A minibinder for an exposed strand of a prefoldin subunit

An exposed beta strand poses a double chemical problem. Its backbone amides and carbonyls need partners if they are to give up water, while the side chains around it, some greasy and some charged, each need a suitable neighbour. The target here, a probable prefoldin subunit 6 from Neoptera, offered such a strand beside its helices. All structures and binding outcomes described below came from computation, and none from experiment.

The target sequence was: MEKEAAAMQKRLQSEVESYQSAQKDFQKLVQQRQILIGQLNENECVMDELNLLKADNKVYKLYGPVLVKDLEESRQNVGKRMEYIKKEVDRTNNNL

The starting binder, 67 residues long, was: SPEHSVVFSVPAGADVFIVFQERPDGTLGEPRILVLPSDSPERIVYRLWLDEDGEPRVEEIDPADAQ

The binder's second strand, D15 to Q21, paired with the target's strand along K58, Y60 and L62. Its third strand faced the target helix bearing E42, N43, V46 and E49, and its fourth and fifth lay near the target's L62 and L67. Each round changed the best design so far, and every change refers to a binder residue.

Round 1 tried F20->N/L28->Y. F20 had hydrogen-bonded through its backbone to the target's N57 and K58 and rested against Y60, while L28 leaned on the target's K58. The design scored about level with the start and was not kept. N20 retained only the K58 backbone bond, and Y28 grazed K58. New polar contacts from the binder's E55 to the target's K58 and Y60 may have offset the losses.

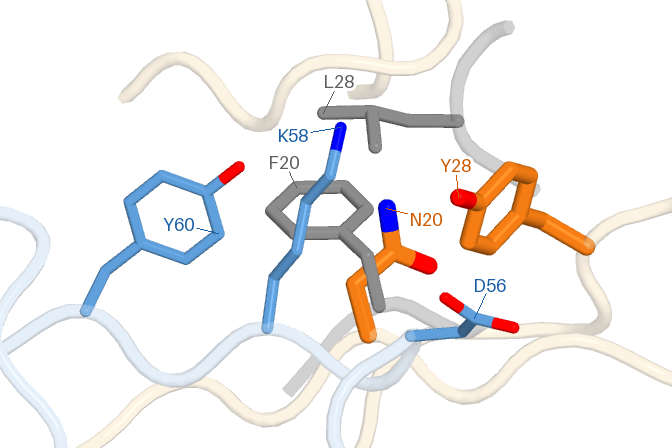
F20->N/L28->Y near the target's D56, K58 and Y60, with old side chains gray, new ones orange and target residues blue. These views use one predicted model apiece and draw its polar contacts as dashes; only those that persist from model to model count as bonds in the text.

Round 2 made I18->L/P37->N. I18 had paired with the backbone of the target's Y60 and touched L67; P37, in a loop, lay against the target's E42. This scored above the start and became the best design so far. L18 made the same contacts as isoleucine, while N37 hydrogen-bonded to the target's N43 and met R81. An amide plausibly suited that polar patch, though the two changes were not separated.

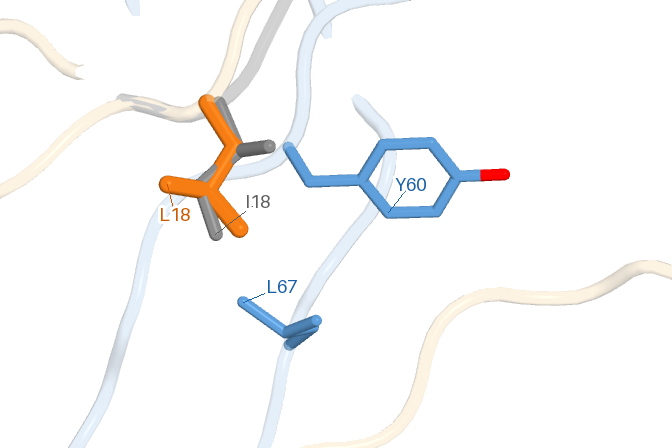
I18->L beside the target's Y60 and L67.

In round 3 came E22->L/N37->T. E22 had a backbone bond to the target's D56 and a salt bridge to K58, and N37 reached the target's N43 and R81. The pair scored below the best design so far. L22 kept the backbone bond but could only lean on K58, and T37 traded asparagine's contacts for a backbone bond to the target's E42. Either polar loss could have mattered.

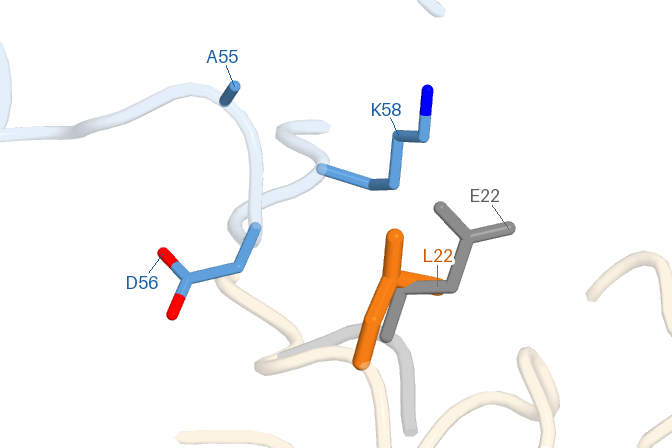
E22->L with the target's A55, D56 and K58.

Round 4 changed the third strand with L34->R/L36->I. L34 had touched the target's V46 and E49, and L36 its E42, N43 and V46. The result scored above the best design so far, and both changes were carried forward. R34 formed a salt bridge with E49, I36 kept leucine's partners, and the binder's F17 regained contact with V46. Charge pairing probably helped, as may isoleucine's preference for strands.

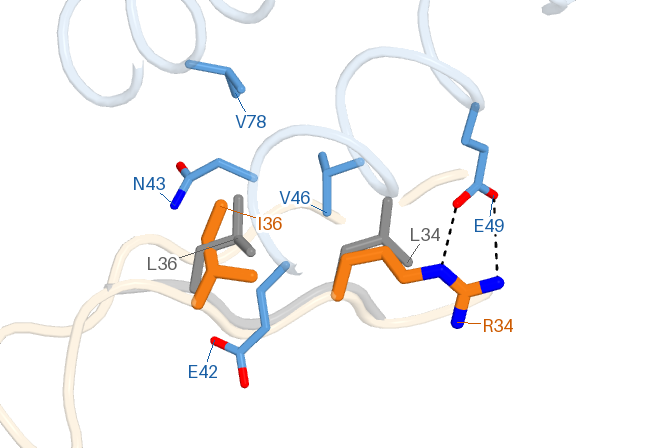
L34->R/L36->I facing the target's E42, N43, V46, E49 and V78.

Round 5 tested V16->T/L18->I in the pairing strand. V16 had bonded to the backbone of the target's L62 and nestled against its side chain; L18 bonded to the target's Y60 and touched L67. The design scored far below the best so far. Both new residues kept those contacts, which leaves the size of the drop largely unexplained. Threonine's hydroxyl may have been costly to bury beside leucine.

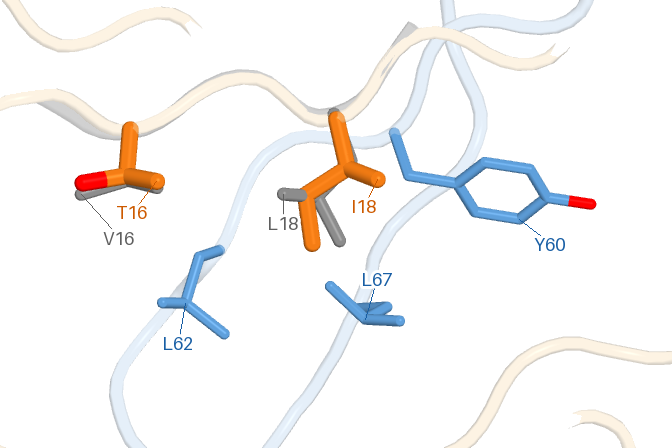
V16->T/L18->I near the target's Y60, L62 and L67.

Round 6 combined L18->I/Y46->D. L18 had engaged the target's Y60 and L67, and the binder's Y46 covered the target's L62. This version scored below the best design so far. I18 lost L67, and D46 hardly reached L62. A short, charged side chain is a poor cover for leucine, so thinner hydrophobic contact was a likely cause.

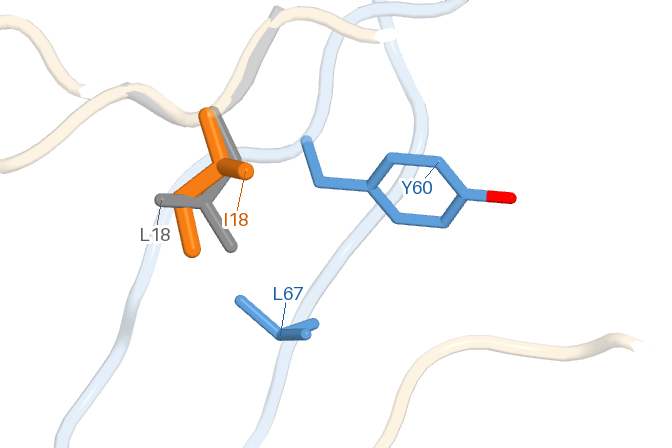
L18->I beside the target's Y60 and L67.

Round 7 introduced E22->I/L28->A. E22 had its backbone bond to the target's D56 and salt bridge to K58, while L28 by now only brushed the target's K58 and Y60. The design scored about the same as the best so far and was set aside. I22 kept the backbone bond and lay against both D56 and K58; A28 made no lasting contact. The salt bridge seemed dispensable, pointing tentatively to N37->T as the cost in round 3.

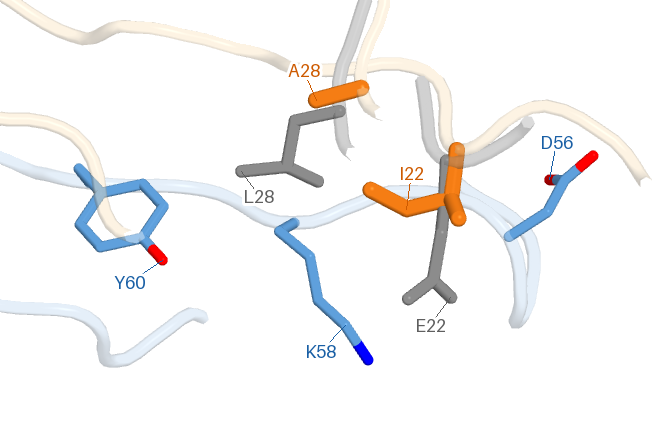
E22->I/L28->A near the target's D56, K58 and Y60.

Round 8 tried V16->P/L18->I, at residues whose backbones paired with the target's L62 and Y60. It scored far below the best design so far. The prediction could not place the binder reliably, so no new contacts could be read. Proline lacks an amide hydrogen and fits poorly within a sheet, which may have disturbed the pairing, although L18->I could have contributed.

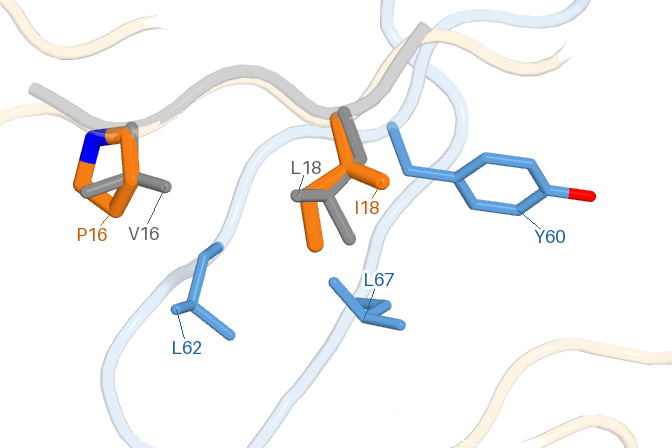
V16->P/L18->I with the target's Y60, L62 and L67.

The changes in round 9 were R34->Q/Y46->F. R34 had formed a salt bridge with the target's E49, and Y46 lay on the target's L62. Together they scored below the best design so far. Q34 still hydrogen-bonded to E49 and F46 still touched L62, though the binder's V58 slipped off that leucine. A neutral amide was probably a weaker partner for glutamate than arginine had been.

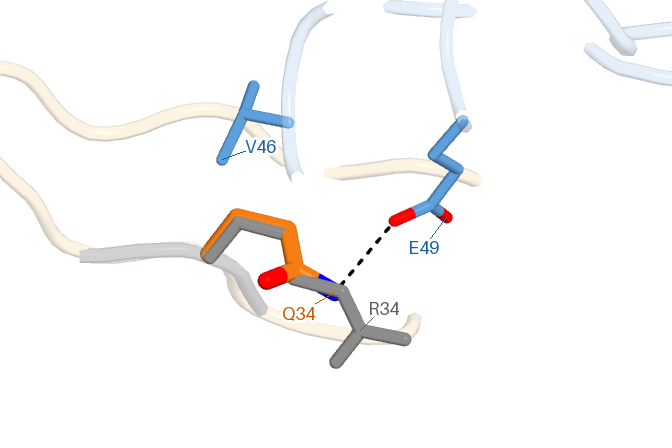
R34->Q facing the target's V46 and E49.

Round 10 made R23->L/N37->D. R23 had no stable contact with the target, whereas N37 met the target's N43 and R81. The design scored far below the best so far. L23 also stayed out of contact. D37 lost both partners and made a backbone bond to the target's E42, bringing like charges close together. Repulsion was a plausible cause, though an indirect effect of R23->L remained possible.

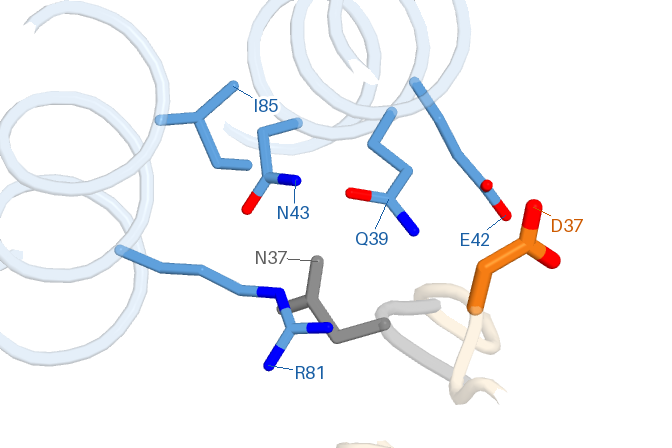
N37->D among the target's Q39, E42, N43, R81 and I85.

Round 11 tested F20->L/P56->Y. F20 had bonded to the target's N57 and K58 and touched Y60; the binder's P56 sat against the target's Y60 and L67. This pair scored far below the best design so far. L20 lost the N57 bond, Y56 touched only Y60, and the binder's Q21 and E22 lost their hydrogen bonds to the target's D56. The bulky tyrosine may have pushed that end of the interface apart.

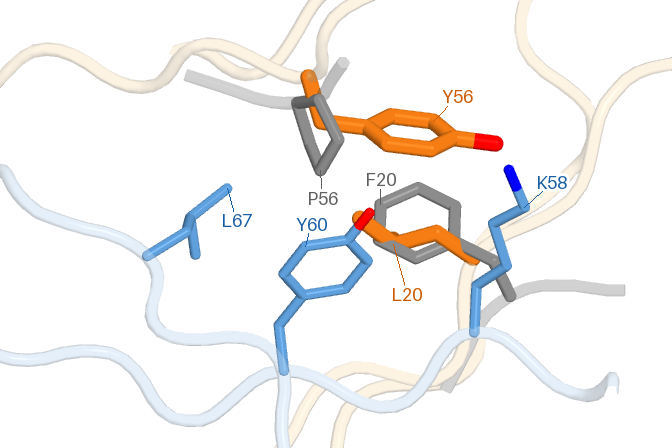
F20->L/P56->Y near the target's K58, Y60 and L67.

Round 12 changed the fifth strand with E55->F/P56->W. E55 had hydrogen-bonded to the target's Y60, and P56 touched both that tyrosine and L67. The outcome was a design scoring far below the best so far. F55 made no lasting contact, and W56 only skimmed L67. Larger rings thus gave less contact, perhaps because they could not fit where compact proline had.

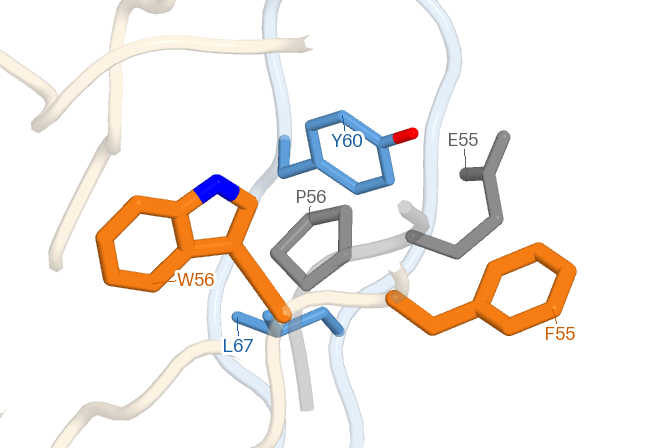
E55->F/P56->W beside the target's Y60 and L67.

Round 13 tried H4->N/V19->I. H4 had no stable target contact, and V19 touched the target's L53. The design scored above the best so far and replaced it. N4 remained out of contact, while I19 kept L53 and also reached the target's E49. Isoleucine's extra carbon probably filled space beside the helix, although an effect of H4->N on the binder itself could not be excluded.

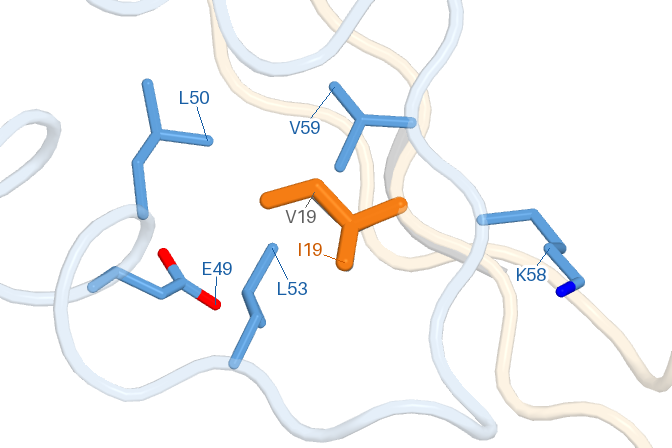
V19->I among the target's E49, L50, L53, K58 and V59.

Round 14 paired Q21->V/N37->D. Q21 had hydrogen-bonded to the target's D56, and N37 engaged the target's N43 and R81. The result scored far below the best design so far. V21 scarcely met the target's D56 and N57, and D37 again gave up its partners for a backbone bond to the target's E42. Two large drops with different companion changes suggested that aspartate did not suit this position.

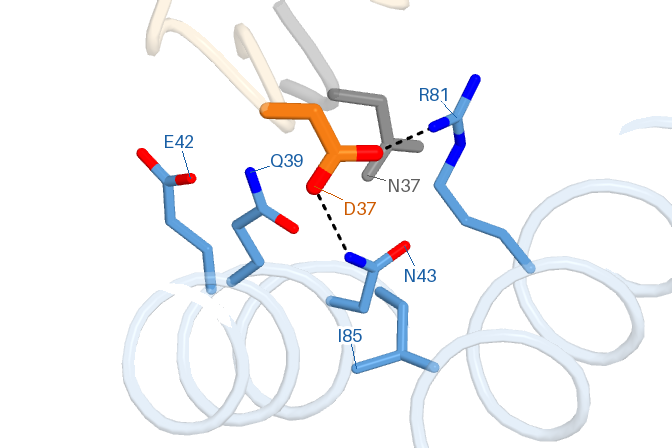
N37->D with the target's Q39, E42, N43, R81 and I85.

Round 15 brought E22->D/R34->Y. E22 now contacted only the target's D56, while R34 lay across the target's V46 and paired with E49. These changes scored below the best design so far. D22 gained a salt bridge to the target's K58, and Y34 touched V46 and E49 without charge pairing. As in round 9, losing arginine seemed the likelier cost.

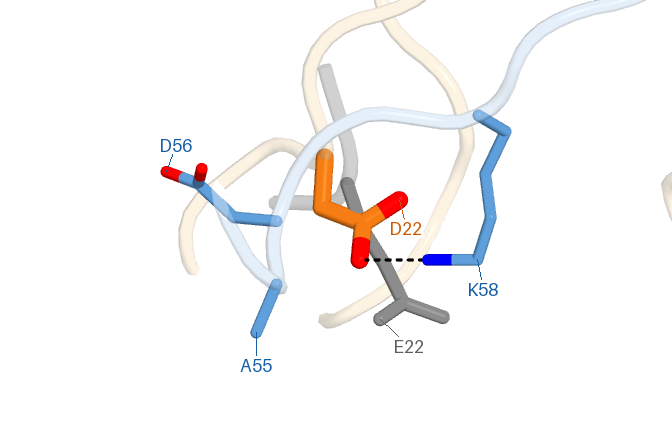
E22->D near the target's A55, D56 and K58.

Round 16 made V16->P/F17->N. V16 had paired with the target's L62, and F17 sat among the target's V46, K61, S74 and V78. The design scored far below the best so far. P16 kept a backbone bond and contact with L62, but N17 made only a hydrogen bond to S74. Emptying the ring's pocket and straining the strand were both plausible causes.

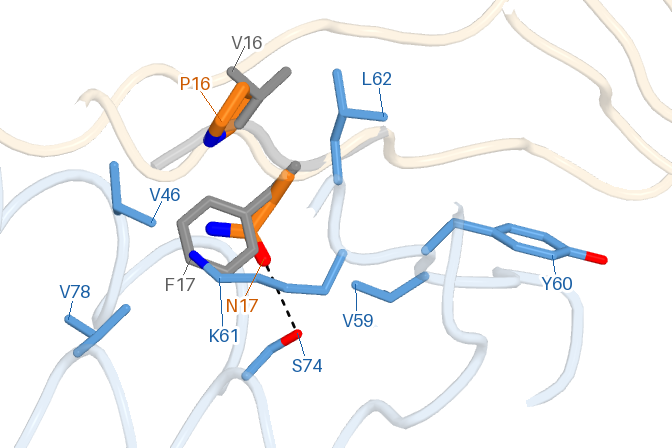
V16->P/F17->N among the target's V46, V59, Y60, K61, L62, S74 and V78.

Round 17 tested Q21->E/Y46->F. Q21 had its hydrogen bond to the target's D56, and Y46 covered the target's L62. The design scored roughly even with the best so far, which stayed in place. E21 lost the hydrogen bond, while F46 maintained the L62 contact. Neither that bond nor the tyrosine hydroxyl appeared essential, strengthening the case against R34->Q in round 9 and N37->D in round 14.

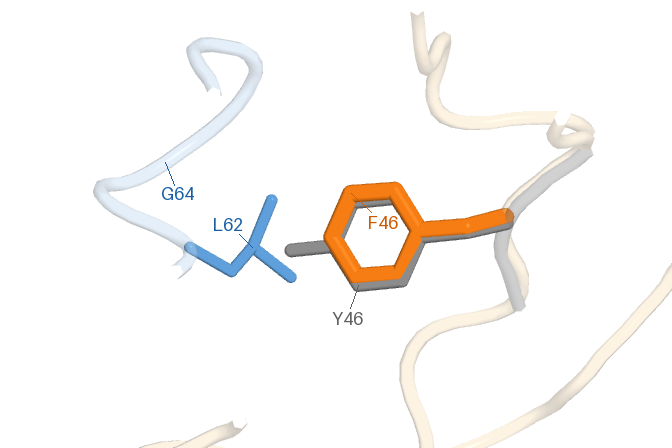
Y46->F beside the target's L62 and G64.

Round 18 tried L18->P/P56->A. L18 had bonded to the target's Y60 and touched L67, and P56 lay against both. It scored far below the best design so far. P18 kept its partners and A56 gained a backbone bond to Y60, but A56 lost L67, while the binder's F17 and I19 lost the target's V46 and E49, respectively. Proline may have distorted the pairing strand, with alanine providing less cover.

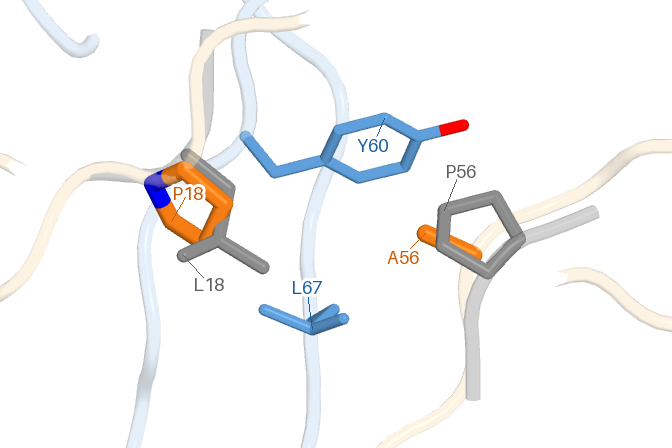
L18->P/P56->A near the target's Y60 and L67.

The best design overall came from round 13 and carried H4->N/I18->L/V19->I/L34->R/L36->I/P37->N. It scored far above the start, with a confidently predicted interface.

Its sequence was: SPENSVVFSVPAGADVFLIFQERPDGTLGEPRIRVINSDSPERIVYRLWLDEDGEPRVEEIDPADAQ

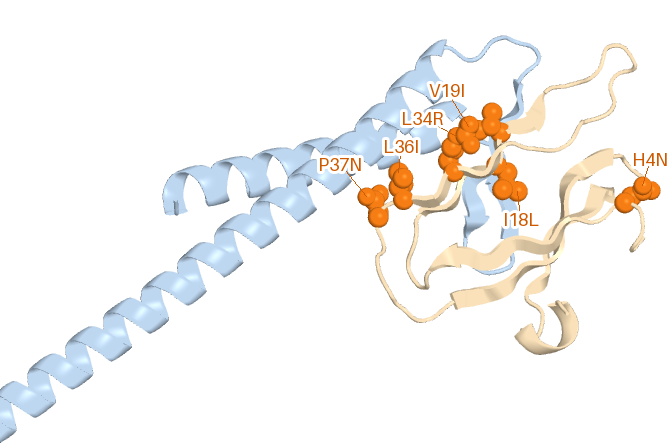
The final complex, with the target pale blue, the binder pale orange and side chains that differ from the start as orange spheres.

The predictions favored a binder whose residues 16 to 22 made backbone bonds along the target from L62 to D56, with hydrophobic side chains on both faces. On one face, the binder's F17 sat by the target's V46 and V78, and I19 by L53. On the other, the binder's V16 and L18, an aromatic ring at 46, compact P56 and V58 covered the target's L62 and L67. Toward the helices, the predictions favored arginine at binder position 34 for the target's E49, isoleucine at 36, and asparagine at 37 for the target's N43 and R81. The binder's D15 and R32 kept salt bridges but were never varied, while positions 21, 22 and 28 appeared more tolerant.

With the caution that changes always came in pairs, the predictions argued against proline in the pairing strand, polar replacements at binder positions 16 and 17, aspartate at 37 or 46, loss of the positive charge at 34, and large rings at 56.